The starting design is a helical minibinder of 94 residues, modelled against a mostly helical face of the target protein YxiS.

Starting design: NMSKMARKIVKKVEKKFKELDKFREKKKKETEEALENGDIFIMLMLNLFGMYKNILQFEIYLHLKKGEITEDEFYELVDLANKPHEKYVKKVLN

Target: MGRKEMEEQIIENYQRDEQMMILVFAQWCVNHDLDPVELYLRAYPDQSSNPALQQAIELTVPKEEAGDIPDDTLLGVLSMFGNEDLAFVVTEEIKRTRQTKQRK

Backbone model:
């Protein structure tokens, strides 16, 4: 494999994994009745358009069809990609959801 | 004669895969349960070593494009970033 092909493979692998992370985030939002666009803009207010997020939203399924996505598993994946601002927004939503559940 | 940047990347590889191994151990029970249930999103987490490898290799590529490492260092570091993932895959298959 030549250098150019290796570089292209490295870029493609990273982009594919980044899309997978975005899908996990979007599905987690669907599972919790949250708007992934709203949460994403809260973390990254300068990014009003994100084609990767829109593609991920199209691939989500209703929460009844999705498996459970543990909160700290999502946070771990976000941190792996260095998405600490998004991880913070997710953490705040987890706190709000737990307060709502505890009222019942 | 590794450059300063290449030595920094070596340390980062070691630190990242050590952190990944701790996270994998923490999530071991949840991963086993997800495998029994066929949970697609938890199965994505089973590729954590591959994801870290891809992230590290992308960072190494960026250092090459910025002129911070040589081409020889690029090949060596790309291979170094892959070794913990190869070790994990070999462990799982055996």

The binder's second helix supplies most of the interface, running along target residues that include I10, Y14, D17, M80 and F81. Its third helix lies against the target's R3, M6 and I10, and its first reaches D72 and T73. All structures and binding effects here are model predictions, and experiments might show something different.

Each variant makes one substitution in the template, the best binder so far, and is compared with it.

## Variant 1

Q: Binder D39, in the second helix, rests against target G67. What does D to Y at position 39 do?

A: The substitution is predicted to be tolerated, and the template stays the same. Tyrosine finds no lasting partner, which suggests that the G67 contact matters little.

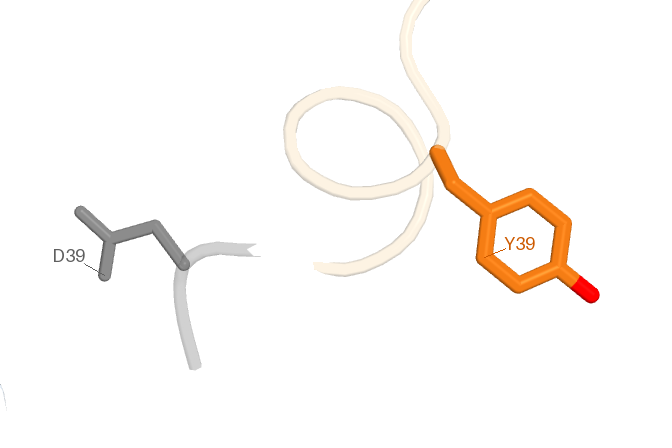
D to Y at position 39, with the old side chain (gray) overlaid on the new (orange) and no target residue (blue in other close-ups) near enough to draw. The close-ups each come from a single predicted structure, whose polar contacts are dashed; only those that persist from model to model count as bonds in the text.

## Variant 2

Q: What about M to L at position 45, where the second helix meets target T73 and V77?

A: The prediction is about level, so methionine stays. Leucine only grazes T73 and loses V77, so methionine's longer reach seems dispensable.

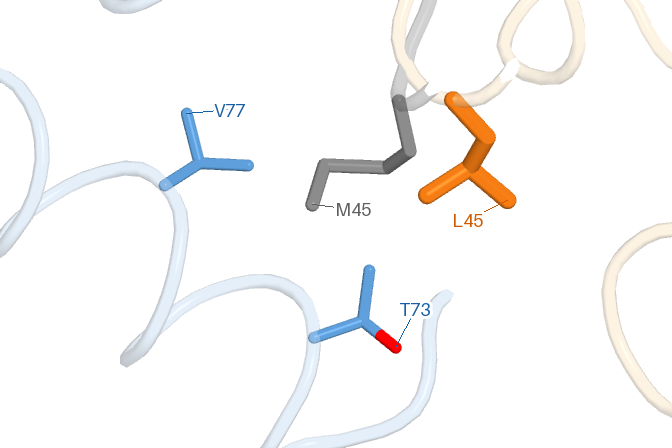
M to L at position 45, with target T73 and V77.

## Variant 3

Q: The ring of binder F41, in the second helix, lies against target L23 and Q27. How does F to A at position 41 fare?

A: It comes out even in the prediction and is not kept. Alanine holds no steady contact, so this patch probably contributes little.

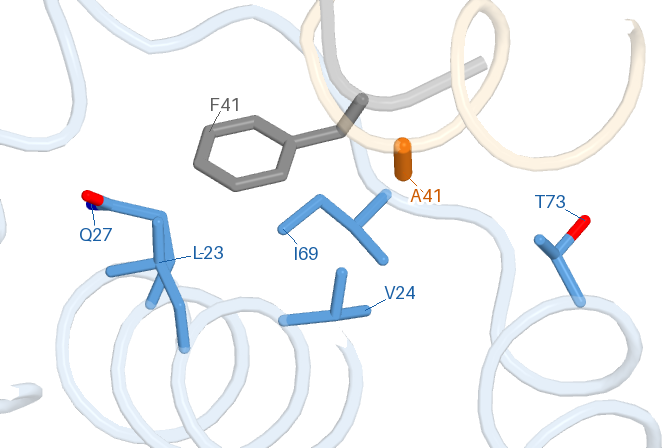
F to A at position 41, with target L23, V24, Q27, I69 and T73.

## Variant 4

Q: Further along that helix, F58 sits against target I10, I11 and Y14. What follows from F to L at position 58?

A: The variant comes out far behind in the prediction. Leucine keeps I10 and Y14 but no longer reaches I11. The broad aromatic ring likely fills this hydrophobic surface in a way the smaller side chain cannot.

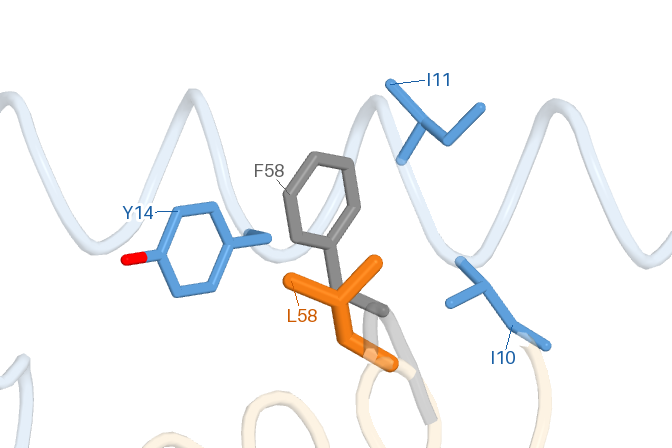
F to L at position 58, with target I10, I11 and Y14.

## Variant 5

Q: Binder Y52, in the second helix, leans on target M80. What is the effect of Y to L at position 52?

A: It is predicted to be advantageous, and L52 enters the template. Leucine still meets M80, while binder M51 trades target F81 for M20. A less bulky side chain may let the helix settle more comfortably.

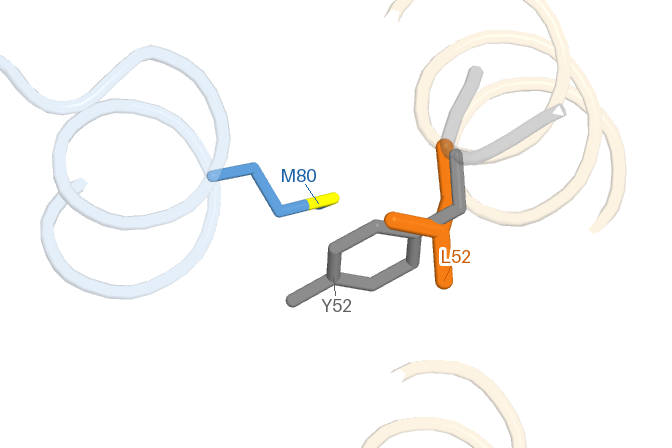
Y to L at position 52, with target M80.

## Variant 6

Q: Binder N54, midway along the second helix, touches target N13 and hydrogen-bonds to D17. What happens with N to L at position 54?

A: This is predicted to be severely damaging. The binder can no longer be placed reliably on the target, so its new contacts are unknown. Leucine is similar in size but has no side-chain hydrogen-bond donor, and probably leaves the charged D17 without a partner.

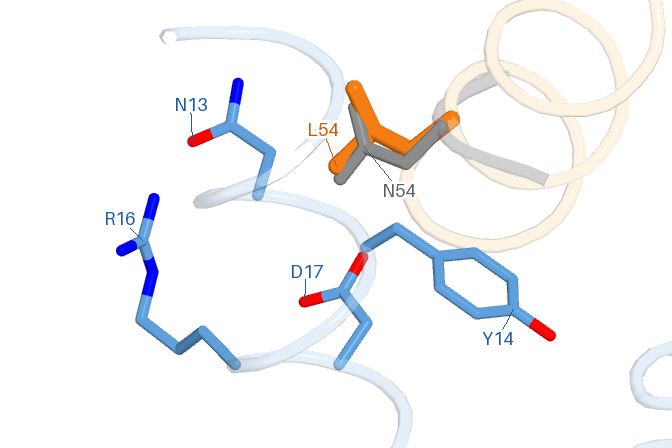
N to L at position 54, with target N13, Y14, R16 and D17.

## Variant 7

Q: And N to K at position 54, replacing the same asparagine beside target N13 and D17?

A: Lysine comes out behind in the prediction. It touches both residues and forms a salt bridge with D17, but also brings its positive charge near target R16. That repulsion may outweigh the bridge, and the site seems to suit a short, neutral, polar side chain.

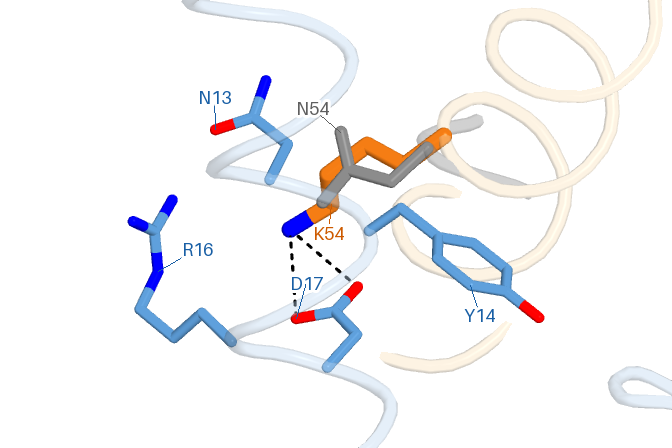
N to K at position 54, with target N13, Y14, R16 and D17.

## Variant 8

Q: The template's L52 contacts target M80. What does L to E at position 52 change?

A: Little changes in the prediction, and leucine stays. Glutamate also lies against M80, presumably through its carbon stem. Leucine's advantage over tyrosine may therefore owe more to shedding the ring than to being hydrophobic.

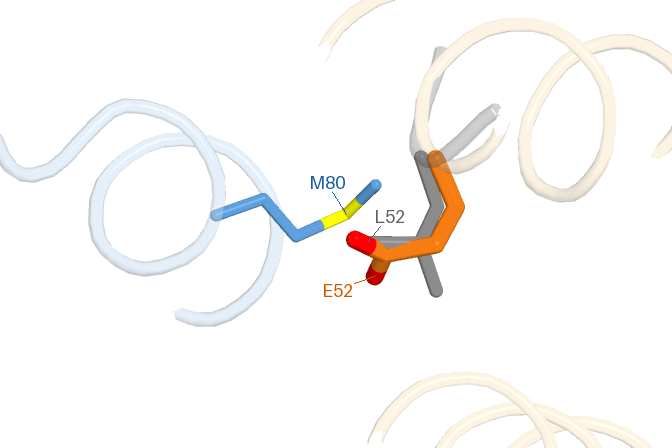
L to E at position 52, with target M80.

## Variant 9

Q: In the binder's third helix, V78 touches target I10. How does V to W at position 78 turn out?

A: It is predicted to be damaging. Tryptophan reaches target M6 as well as I10, and binder Y61 gains I10, but binder Q57, F58 and Y75 lose target I10, I11 and R3, respectively. The large ring probably wedges its neighbours away.

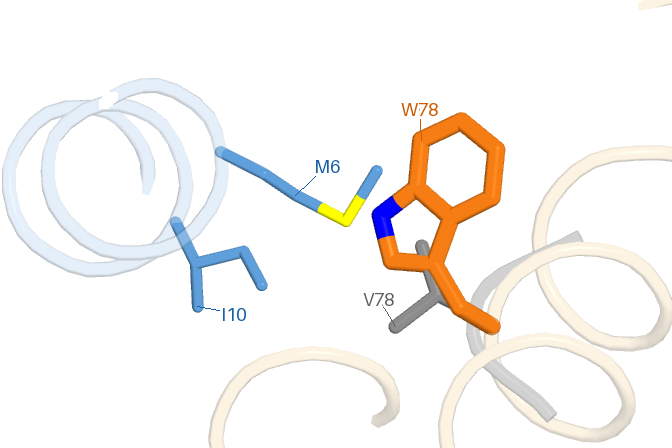
V to W at position 78, with target M6 and I10.

## Variant 10

Q: Binder K53, in the second helix, has no persistent contact with the target. What comes of K to T at position 53?

A: The variant falls behind in the prediction. Threonine has no steady partner either, while binder M51 regains target F81 and binder V78 loses target I10. These shifts do not clearly explain the result, though threonine's weaker preference for helices may contribute.

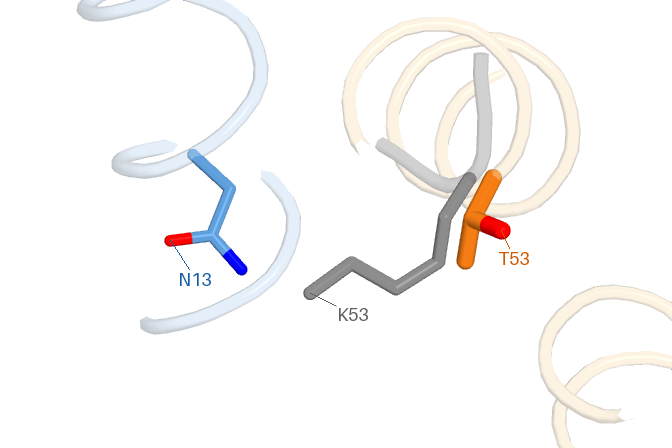
K to T at position 53, with target N13.

## Variant 11

Q: In the template's first helix, F23 rests on target D72. What does F to K at position 23 bring?

A: The prediction marks it as damaging. Lysine forms no salt bridge with D72 and merely brushes target G76, while binder V78 loses target I10. The ring likely provides packing that a flexible, charged chain does not replace.

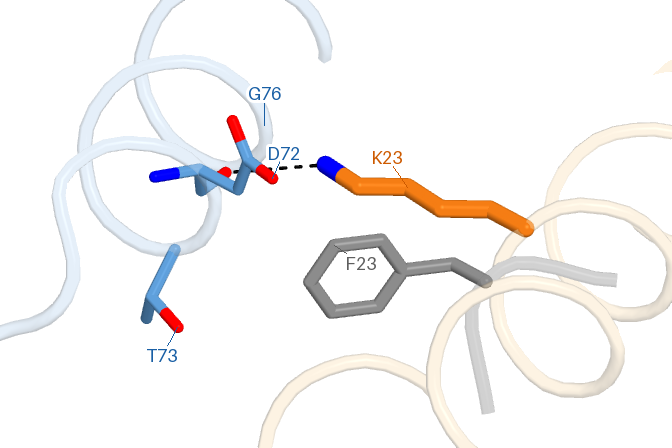
F to K at position 23, with target D72, T73 and G76.

## Variant 12

Q: Binder E71, in the third helix, forms a salt bridge with target R3. What about E to P at position 71?

A: Proline is predicted to be tolerated but is not adopted. It hardly reaches R3, yet binder F74 gains target R3 and E7, and binder K65 no longer sits near the like-charged R3. These adjustments may offset the lost bridge.

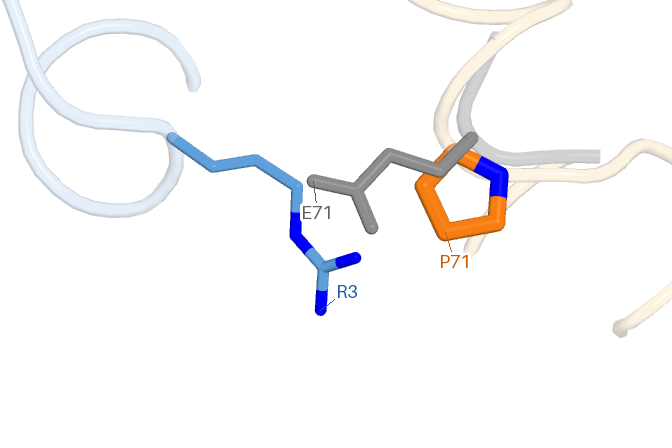
E to P at position 71, with target R3.

## Variant 13

Q: In the current template, M45 has no lasting target contact. Does M to I at position 45 make a difference?

A: It comes out level in the prediction, leaving the template unchanged. Isoleucine just skims target T73, as leucine does, which fits a position on the fringe of the interface.

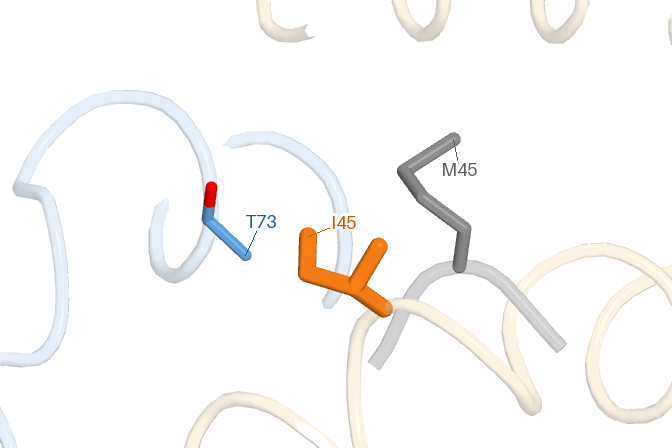
M to I at position 45, with target T73.

## Variant 14

Q: Binder I55, in the second helix, nestles among target Y14, M80 and F81. How does I to Y at position 55 compare?

A: It is tolerated in the prediction, and the template stands. Tyrosine keeps Y14 and F81 but gives up M80. Among other shifts, binder L48 also leaves M80, while binder L20 meets it and binder K16 hydrogen-bonds to its backbone. The gains and losses plausibly cancel.

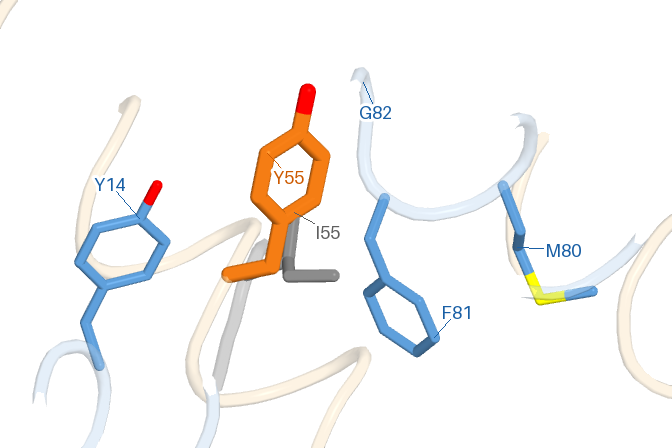
I to Y at position 55, with target Y14, M80, F81 and G82.

## Variant 15

Q: The template's L48, in the second helix, lies against target M80. What follows from L to G at position 48?

A: The variant is neither ahead nor behind in the prediction, so leucine remains. Glycine makes only glancing contact with M80, suggesting that this side chain is not essential for covering it.

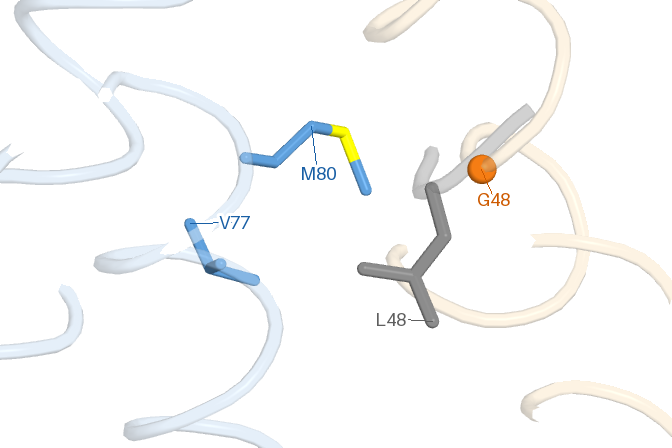
L to G at position 48, with target V77 and M80.

## Variant 16

Q: Late in the second helix, binder Y61 contacts target E7 and I11. What happens with Y to K at position 61?

A: Lysine comes out ahead in the prediction and joins L52 in the template. It keeps E7 and I11 and adds target I10, which binder V78 loses. Binder K65 is also no longer close to target R3. Lysine's carbon chain may suit the isoleucines while its charge complements E7, although no salt bridge appears.

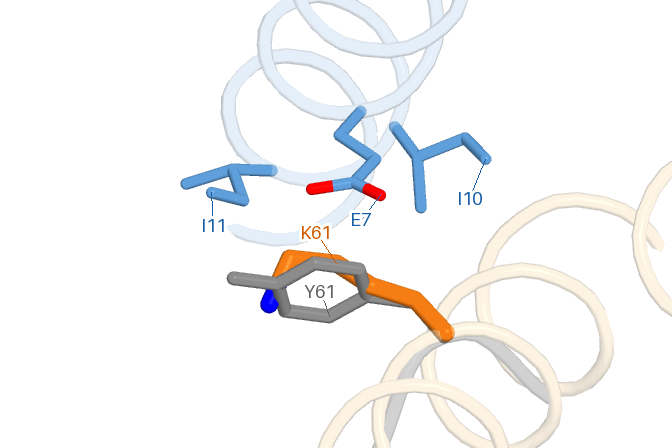
Y to K at position 61, with target E7, I10 and I11.

## Variant 17

Q: Binder I55 still touches target Y14, M80 and F81. What is the effect of I to V at position 55?

A: The substitution is predicted to be advantageous, and V55 is carried forward. Valine holds Y14 and F81 and releases M80, while binder V78 regains target I10. The helix may seat better, but since tyrosine is tolerated in the earlier template, size alone is an unlikely explanation.

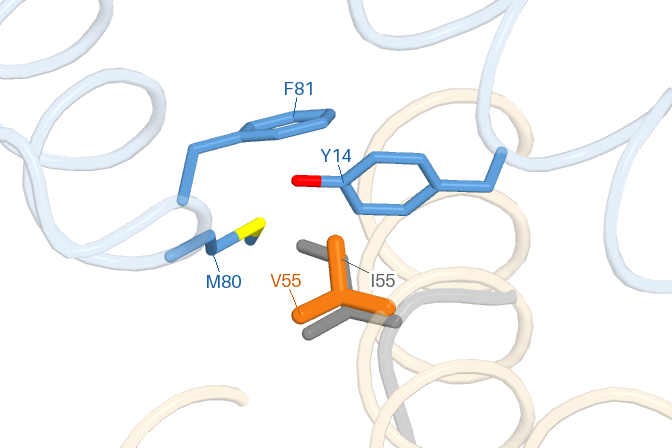
I to V at position 55, with target Y14, M80 and F81.

## Variant 18

Q: Binder K27, in the first helix, makes a salt bridge with target D72. How does K to H at position 27 fare?

A: Histidine comes out behind in the prediction, so lysine stays. A hydrogen bond to D72 replaces the bridge. Binder F23 and F41 gain target T73 and P70, while binder L20 and V78 lose target M80 and I10. Mostly uncharged, histidine is probably a poorer partner for aspartate.

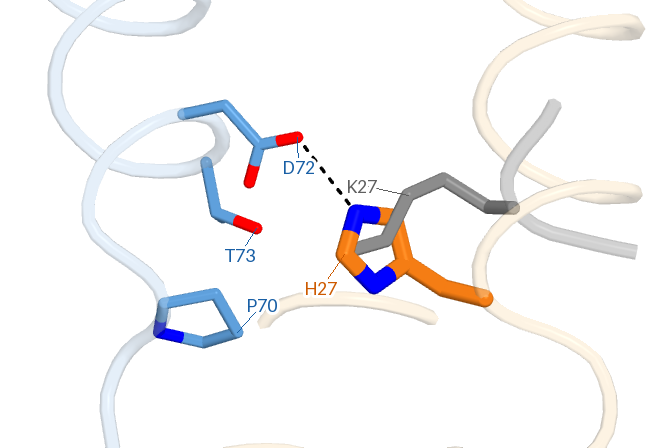
K to H at position 27, with target P70, D72 and T73.

## The resulting design

The best design is variant 17, which combines Y to L at position 52, I to V at position 55 and Y to K at position 61. It comes out far ahead of the starting design in the prediction, and its interface is modelled with confidence.

Final design: NMSKMARKIVKKVEKKFKELDKFREKKKKETEEALENGDIFIMLMLNLFGMLKNVLQFEIKLHLKKGEITEDEFYELVDLANKPHEKYVKKVLN

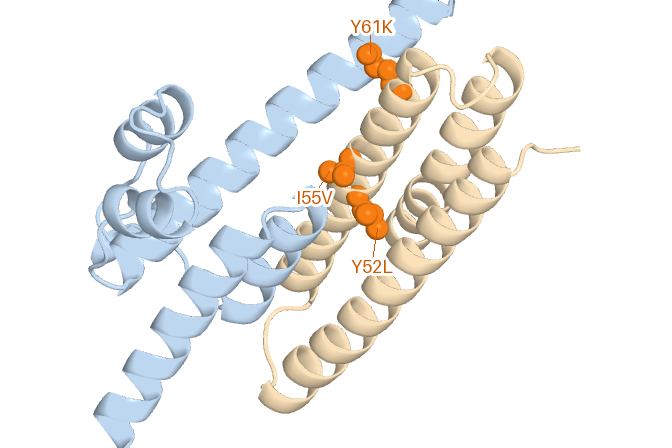
The whole final complex, with the target in pale blue, the binder in pale orange and the side chains that differ from the start as orange spheres.

## What YxiS wants from a binder

The predictions favor an interface centred on the binder's second helix, with an aromatic F58 across target I10, I11 and Y14, and a small, polar N54 hydrogen-bonded to target D17. Around these, they favor valine at 55 against target Y14 and F81, lysine at 61 beside target E7, and leucine or glutamate in place of tyrosine at 52 against target M80. On the flanking helices, they prefer F23 and a positive K27 at target D72, and a compact V78 near target M6 and I10.

Binder positions 39, 41, 45, 48 and 71 accept the substitutions tried without predicted gain. The predictions argue against shrinking F58 to leucine, placing a hydrophobic or positive side chain at 54, or crowding 78 with a large ring. They also disfavor lysine at 23, histidine at 27 and threonine at 53, even though that last position has no steady contact with the target.